Designing a minibinder against the Helicobacter ATP synthase epsilon chain

This site on the epsilon chain of Helicobacter ATP synthase poses a problem of mixed chemistry. Its strands and loops expose aromatic and aliphatic side chains right beside charged ones, so a binder has to cover greasy surface without stranding polar groups. All structures and binding effects here are computed, and none is measured in a laboratory.

The target sequence is MEEMKVNITTPEGTIFDQEATSVTLPGIDGEFGVQYNHCDLVTLLKGGVIEIIKNDGAVELVAIDWGYAKVNAHSVDILAHGASALCGDVAQNLAKAKELLQKASMDNIGIASALYKLDKSANKA

The starting binder, 88 residues long, is MSIQELFRKFFKILAEESPELKELLDELLEKYDDDVDSDKIIDELVEKAKKEFPNISEEDLKYMYKFIVIFYKKFGPEHFVKFLKKLQ

The predicted pose of the binder on its target:
Amino acid sequence: MEEMKVNITTPEGTIFDQEATSVTLPGIDGEFGVQYNHCDLVTLLKGGVIEIIKNDGAVELVAIDWGYAKVNAHSVDILAHGASALCGDVAQNLAKAKELLQKASMDNIGIASALYKLDKSANKA
Amino acid sequence: MSIQELFRKFFKILAEESPELKELLDELLEKYDDDVDSDKIIDELVEKAKKEFPNISEEDLKYMYKFIVIFYKKFGPEHFVKFLKKLQ
Repeated sequence: MEEMKVNITTPEGTIFDQEATSVTLPGIDGEFGVQYNHCDLVTLLKGGVIEIIKNDGAVELVAIDWGYAKVNAHSVDILAHGASALCGDVAQNLAKAKELLQKASMDNIGIASALYKLDKSANKA
Repeated sequence: MSIQELFRKFFKILAEESPELKELLDELLEKYDDDVDSDKIIDELVEKAKKEFPNISEEDLKYMYKFIVIFYKKFGPEHFVKFLKKLQ
């Protein structure tokens, strides 16, 4: 089974801590995808959306304002300054995610892309 | 000023300009698993940092120190150097 552990934490607590098959990260140098057995890397994350495809195929989105990511073959470990997961009360968490992204230091194209992903995911619910 | 720029300036001062804050941070990192002791050290760090950064709220300073402690626990000190280099 090709699974990796994904952990997303803020100073307020853990936002996500589950296994996943794929994660897309908003890296400072561009968006990139991570799967099991990815080479080692570390990077800053800019404001954007972390897209997580869980082992059952379900998709989860976490908005962040910025952070630091460490990737190795078996794990993705993320410490974000602020984060909002799109789960539970979707309408409330969508509003929090949008506020977070607008306060992040992002260009207009990056903000529009992140908002599109959030709106599309919320409408599937 | 963005929070990323604020962290960069904060870390620069810690590394280069305030031996007292660096010493207290090192003590915090040794005692983080003891919640009572770490809270007391964080409060002392906030008090001293207010003198260096009077325009930053106590809440924001406390958040910044919590970020540093969690960073050290998740990634270790070698990654902290890498993190600082990436911030410029």

The binder meets the target with helices 1, 4 and 5. Each candidate is made from the template, meaning the best design so far, and compared with it.

With I3P/Q4R/L6R, the binder is predicted to hold the target more firmly. In helix 1, Pro3 keeps the isoleucine's contact with target His81 but trades Trp66 for Asp65. Arg4 lies against target Trp66 as the glutamine did, and Arg6 makes no lasting contact. Arginine stacks well on aromatic rings, and proline suits the start of a helix, but no replacement can be credited separately. This becomes the template.

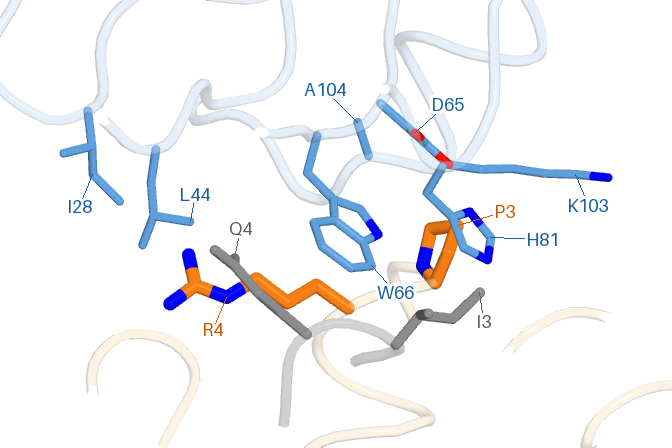
Q4R and I3P near target Asp65, Trp66 and His81, with old side chains gray, new ones orange and target residues blue. Only one of the repeated predictions is pictured each time, with dashes for its possible hydrogen bonds; some don't hold up in repeat predictions, and the text doesn't count them.

With F71L, the candidate likely ranks below the template as a binder. Leucine in helix 4 still reaches target Tyr68 and Leu79, but neighboring contacts shift and binder His79 loses its hydrogen bond to Tyr68. The broad phenyl ring probably fills this space better.

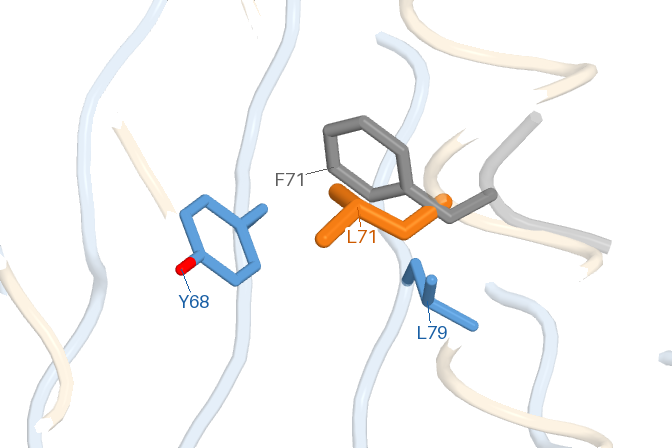
F71L beside target Tyr68 and Leu79.

Once M1F is made, the binder is expected to grip about as tightly as before. The terminal methionine only grazes target Lys103, and phenylalanine finds no stable partner, so the added ring seems to have nothing to cover. The template stays.

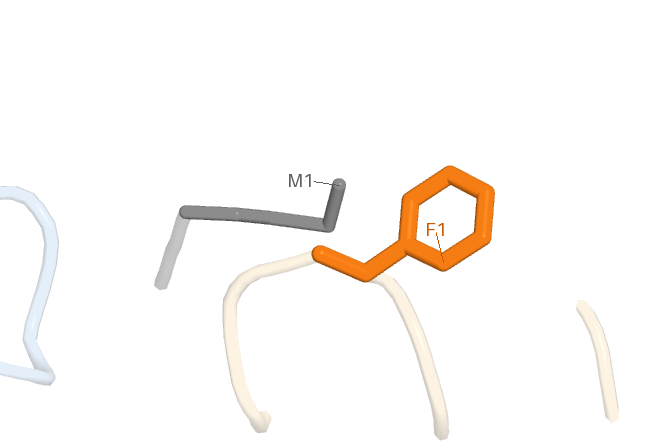
M1F, with the old binder overlaid on the new pose and no target residue close enough to draw.

With Y63M/F75Y/F83Y, the predicted hold is far weaker, and the binder cannot be placed reliably. In the template, Tyr63 covers target Pro11, Glu12 and His81 and hydrogen-bonds to the His81 backbone. Phe75 lies across target Tyr68, Lys70, Asp77 and Leu79, while Phe83 meets Leu44 and Tyr68. Burying new hydroxyls could be costly, but the three effects cannot be separated.

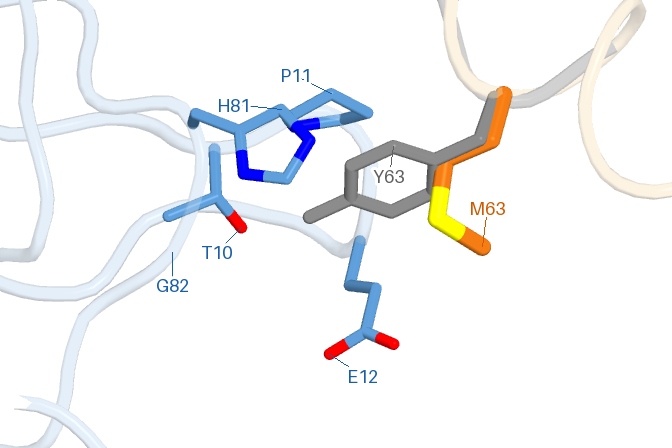
Y63M near target Pro11, Glu12 and His81, overlaid on the earlier design's pose.

F67I/F71L likely puts the candidate far below the template. Phe67 in helix 4 spans target Pro11, Trp66, Leu79, Ala80 and His81, whereas isoleucine misses Trp66 and Ala80. Leu71 keeps its partners, and the hydrogen bond to target Tyr68 disappears again. Since F71L alone costs less, the smaller residue at 67 probably adds to the damage.

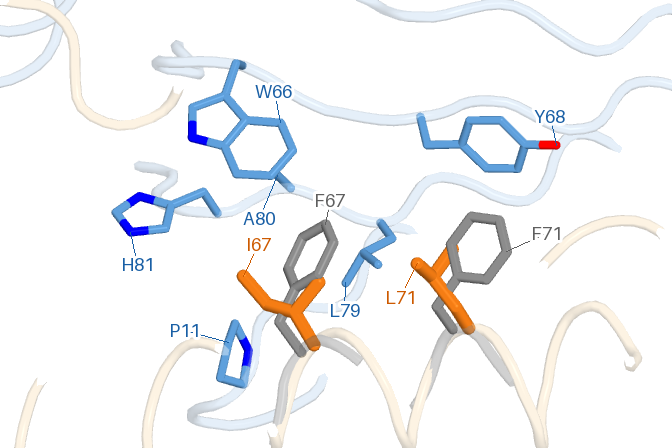
F67I and F71L among target Pro11, Trp66, Tyr68, Leu79, Ala80 and His81.

Once Y63K/F71A/F83M is made, the modelled grip is much looser. Lys63 only brushes target His81, Ala71 hardly reaches Leu79, and Met83 keeps Tyr68 but loses Leu44. Removing three rings plausibly leaves too much hydrophobic surface uncovered, though each one's share is unknown.

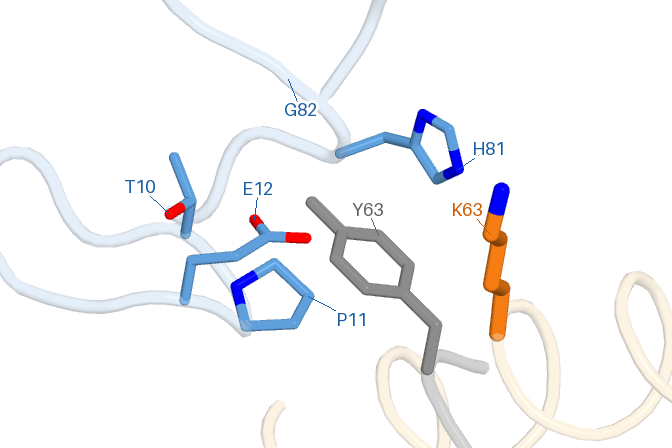
Y63K near target Pro11, Glu12 and His81.

With M1S/Y63M/H79D, the binder is predicted to hold about as firmly as the template, which stays. Ser1 has no regular partner, and Met63 gives up the tyrosine's backbone hydrogen bond and most of its packing. In helix 5, Asp79 loses the histidine's contact with target Val42, keeps the hydrogen bond to Tyr68 and adds a salt bridge to Lys70. A gain there may offset a loss at 63.

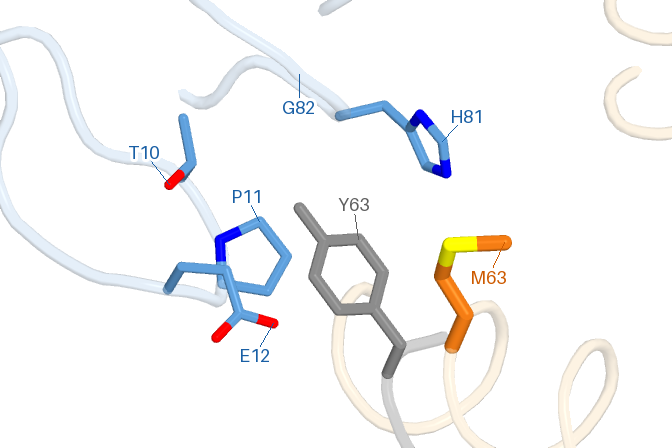
Y63M beside target Pro11, Glu12 and His81.

With F75K alone, the candidate likely ranks far below the template, and no dependable bound pose emerges. Lysine might seem a match for target Asp77, but the phenylalanine also covers Tyr68, Leu79 and Lys70. A flexible cation presumably replaces that flat surface poorly and may be repelled by Lys70.

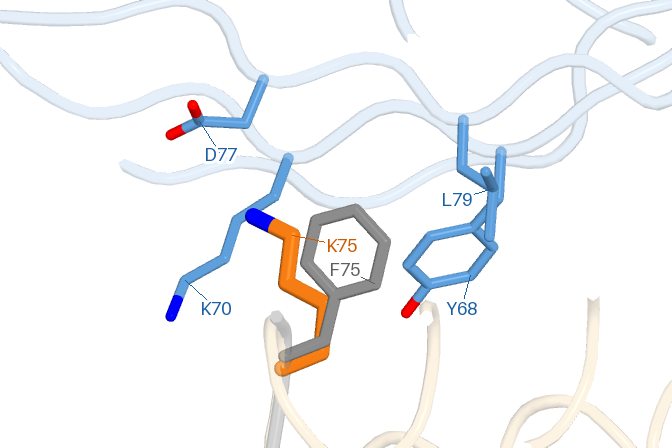
F75K near target Tyr68, Lys70, Asp77 and Leu79, overlaid on the earlier design's pose.

After R4F/Y63M, the expected grip is about the same, and the template is kept. Phe4 retains target Trp66 and adds Leu44, while Met63 keeps only Pro11. Binder Lys74 also loses its salt bridge to target Asp77. Either the effects cancel or methionine is simply tolerated at 63.

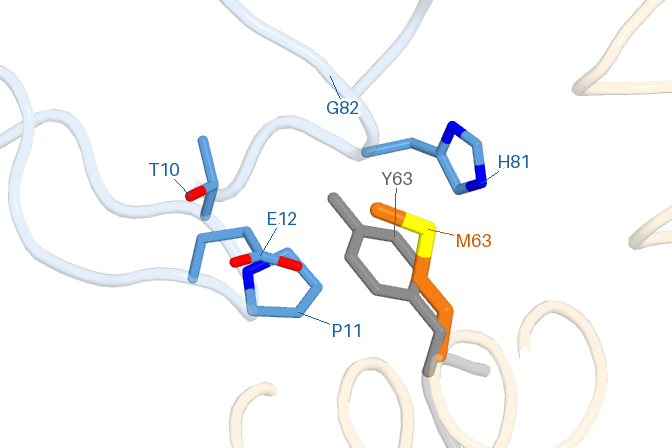
Y63M alongside target Pro11, Glu12 and His81.

With I70T/H79D, the computed hold is firmer. Threonine in helix 4 touches target Pro11 and Leu79, as isoleucine did. Asp79 exchanges the histidine's contacts with target Val42 and Tyr68 for a salt bridge to Lys70, although binder Lys74 loses its own to Asp77. The new charge pair is an appealing explanation, but neither replacement is tested alone. Both enter the template.

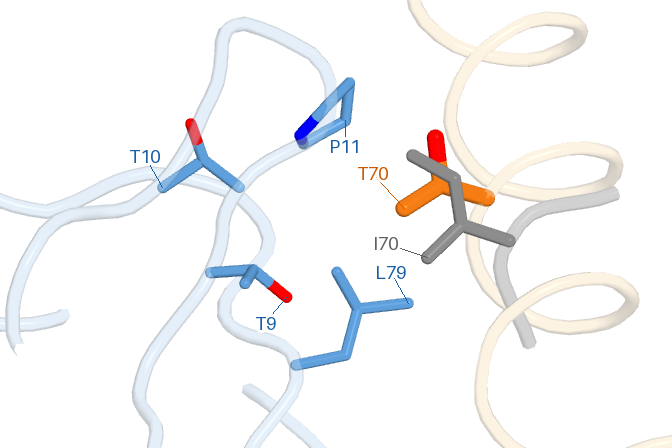
I70T near target Thr9, Thr10, Pro11 and Leu79.

D79P/K86H likely ranks below this template. Pro79 cannot pair with target Lys70 and only skims Tyr68. Further along helix 5, Lys86 stretches over target Val42, Thr43 and Leu44, while histidine reaches only Leu44. The lost charge pair and the shorter reach could both contribute.

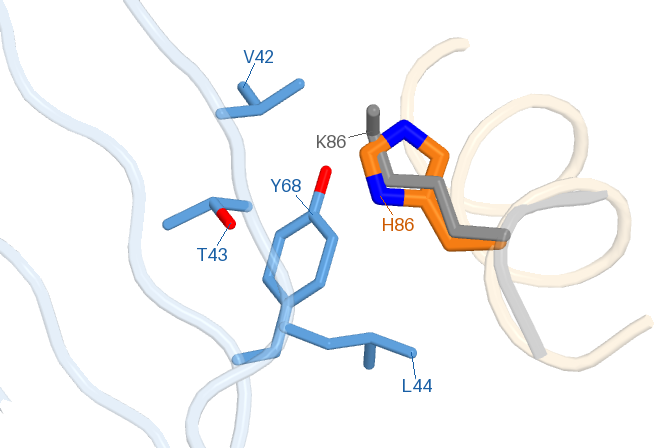
K86H near target Val42, Thr43, Leu44 and Tyr68.

Once F67V/F75Y is made, the predicted grip is far looser and the bound arrangement is uncertain. Valine is probably too short to span target Pro11, Trp66, Leu79 and His81 as Phe67 does. Tyr75 would add a hydroxyl where the plain ring lies closely against target Tyr68 and Leu79. Either could be responsible.

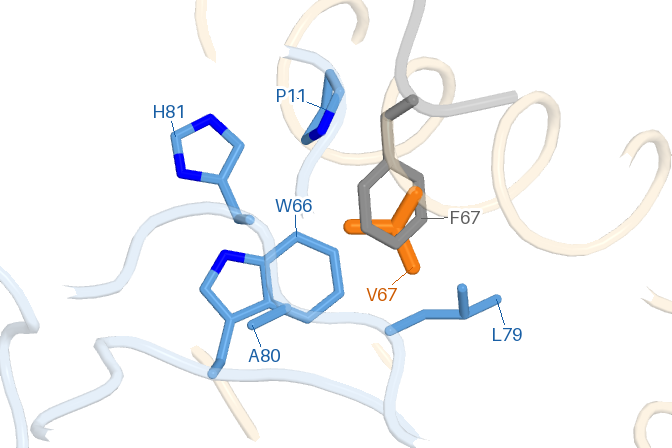
F67V near target Pro11, Trp66, Leu79, Ala80 and His81.

With D39N, the binder is predicted to hold more firmly. Position 39 sits in helix 3, and neither residue makes sustained contact with the target. The replacement removes a negative charge, but the contacts do not explain the gain. It is carried forward.

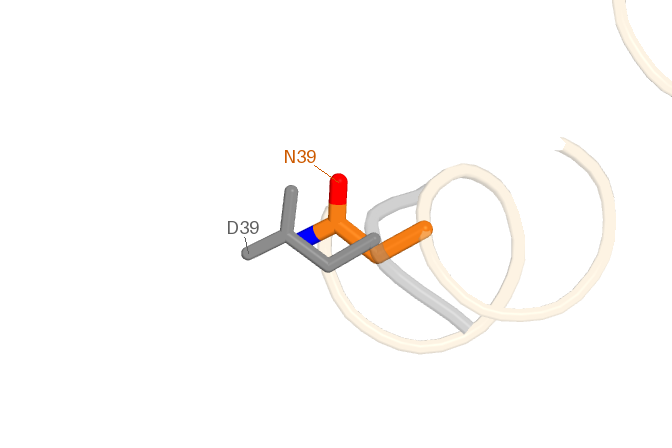
D39N, with no target residue close enough to draw.

With P3W/K74V, the candidate likely falls far below the template. Trp3 settles against target Leu44 and Trp66, where proline made only glancing contacts nearby, and binder Arg4 moves from Trp66 to Leu44. In helix 4, Lys74 hydrogen-bonds to target Asn7 and lies along Asp77 and Ile78, whereas valine touches only Thr9. Losing that long polar side chain may matter, as may crowding in helix 1.

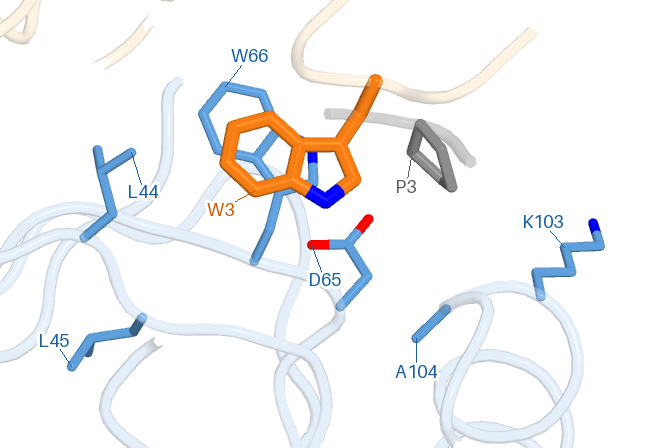
P3W near target Leu44, Asp65, Trp66, Lys103 and Ala104.

Once Y63E/L87F is made, the expected grip is much looser. Glu63 hydrogen-bonds to target His81 but abandons the tyrosine's packing, and brings a negative charge near Glu12. Phe87 makes fuller contact with target Leu44 and Trp66 than leucine did, and binder Lys66 gains a salt bridge to Glu12. Added contacts evidently do not guarantee a better prediction.

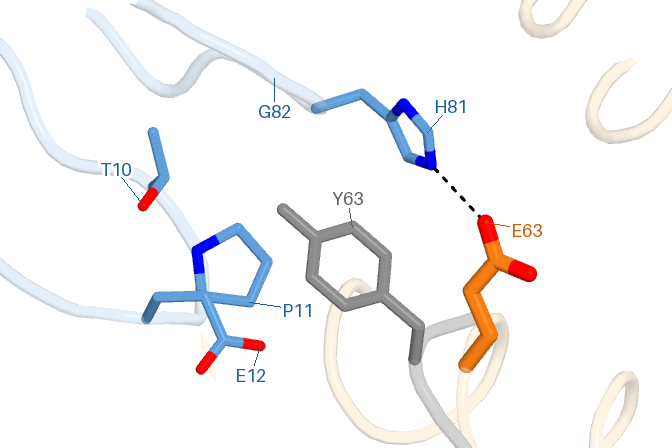
Y63E near target Pro11, Glu12 and His81.

With K66M/K82Y, the modelled hold is weaker. Met66 rests on target Pro11 and Tyr82 on Val42, where the lysines hardly touched, while binder Lys86 loses target Thr43. Removing positive charge against an acidic target might be the cost, but the contacts do not settle it.

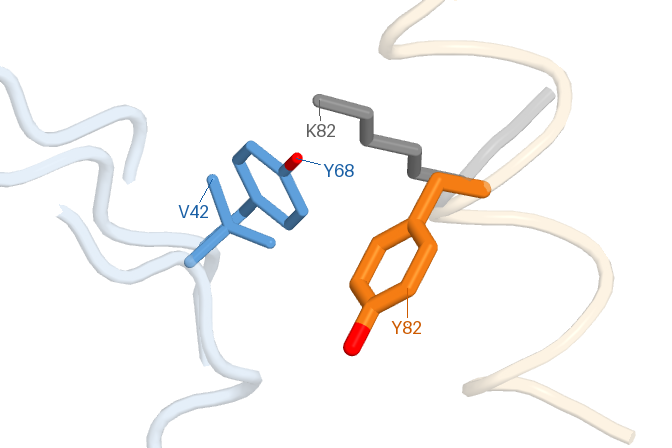
K82Y near target Val42 and Tyr68.

The best design carries I3P/Q4R/L6R/D39N/I70T/H79D. It is predicted to bind far better than the start, with a confidently modelled interface.

Its sequence is MSPRERFRKFFKILAEESPELKELLDELLEKYDDDVDSNKIIDELVEKAKKEFPNISEEDLKYMYKFIVTFYKKFGPEDFVKFLKKLQ

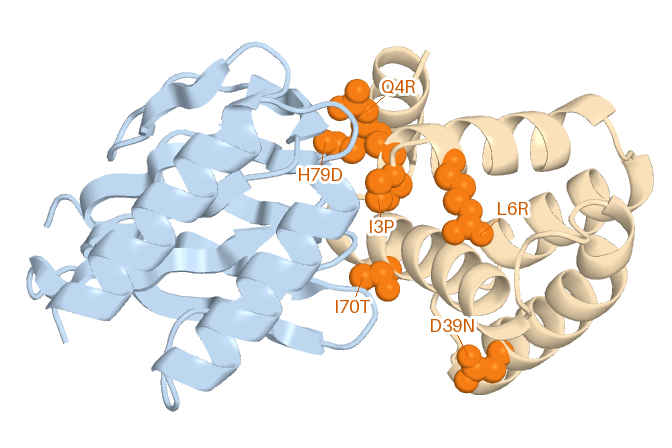
The final complex, with the target pale blue, the binder pale orange and side chains that differ from the start as orange spheres.

The predictions favor phenylalanines at binder positions 67, 71 and 75, covering the target's Pro11, Trp66, Tyr68 and Leu79. The evidence is direct for 71 and 75 and comes from combined replacements for 67. Phe83 extends this cover to target Leu44, while Arg4 and Phe7 lie against Trp66. At 63, tyrosine supplies packing and a hydrogen bond to the target's His81 backbone. Methionine can be accommodated there in some combinations, but both candidates with a charge at 63 fare badly.

Around that core, the favored design has Asp79 facing target Lys70, Lys74 reaching Asn7, Lys86 lying along Val42 to Leu44, and the small Thr70 by Pro11. The predictions argue against shrinking the central rings or putting lysine at 75, and less conclusively against tyrosine there. Extra hydrophobic bulk at the rim brings no predicted gain in any candidate that has it.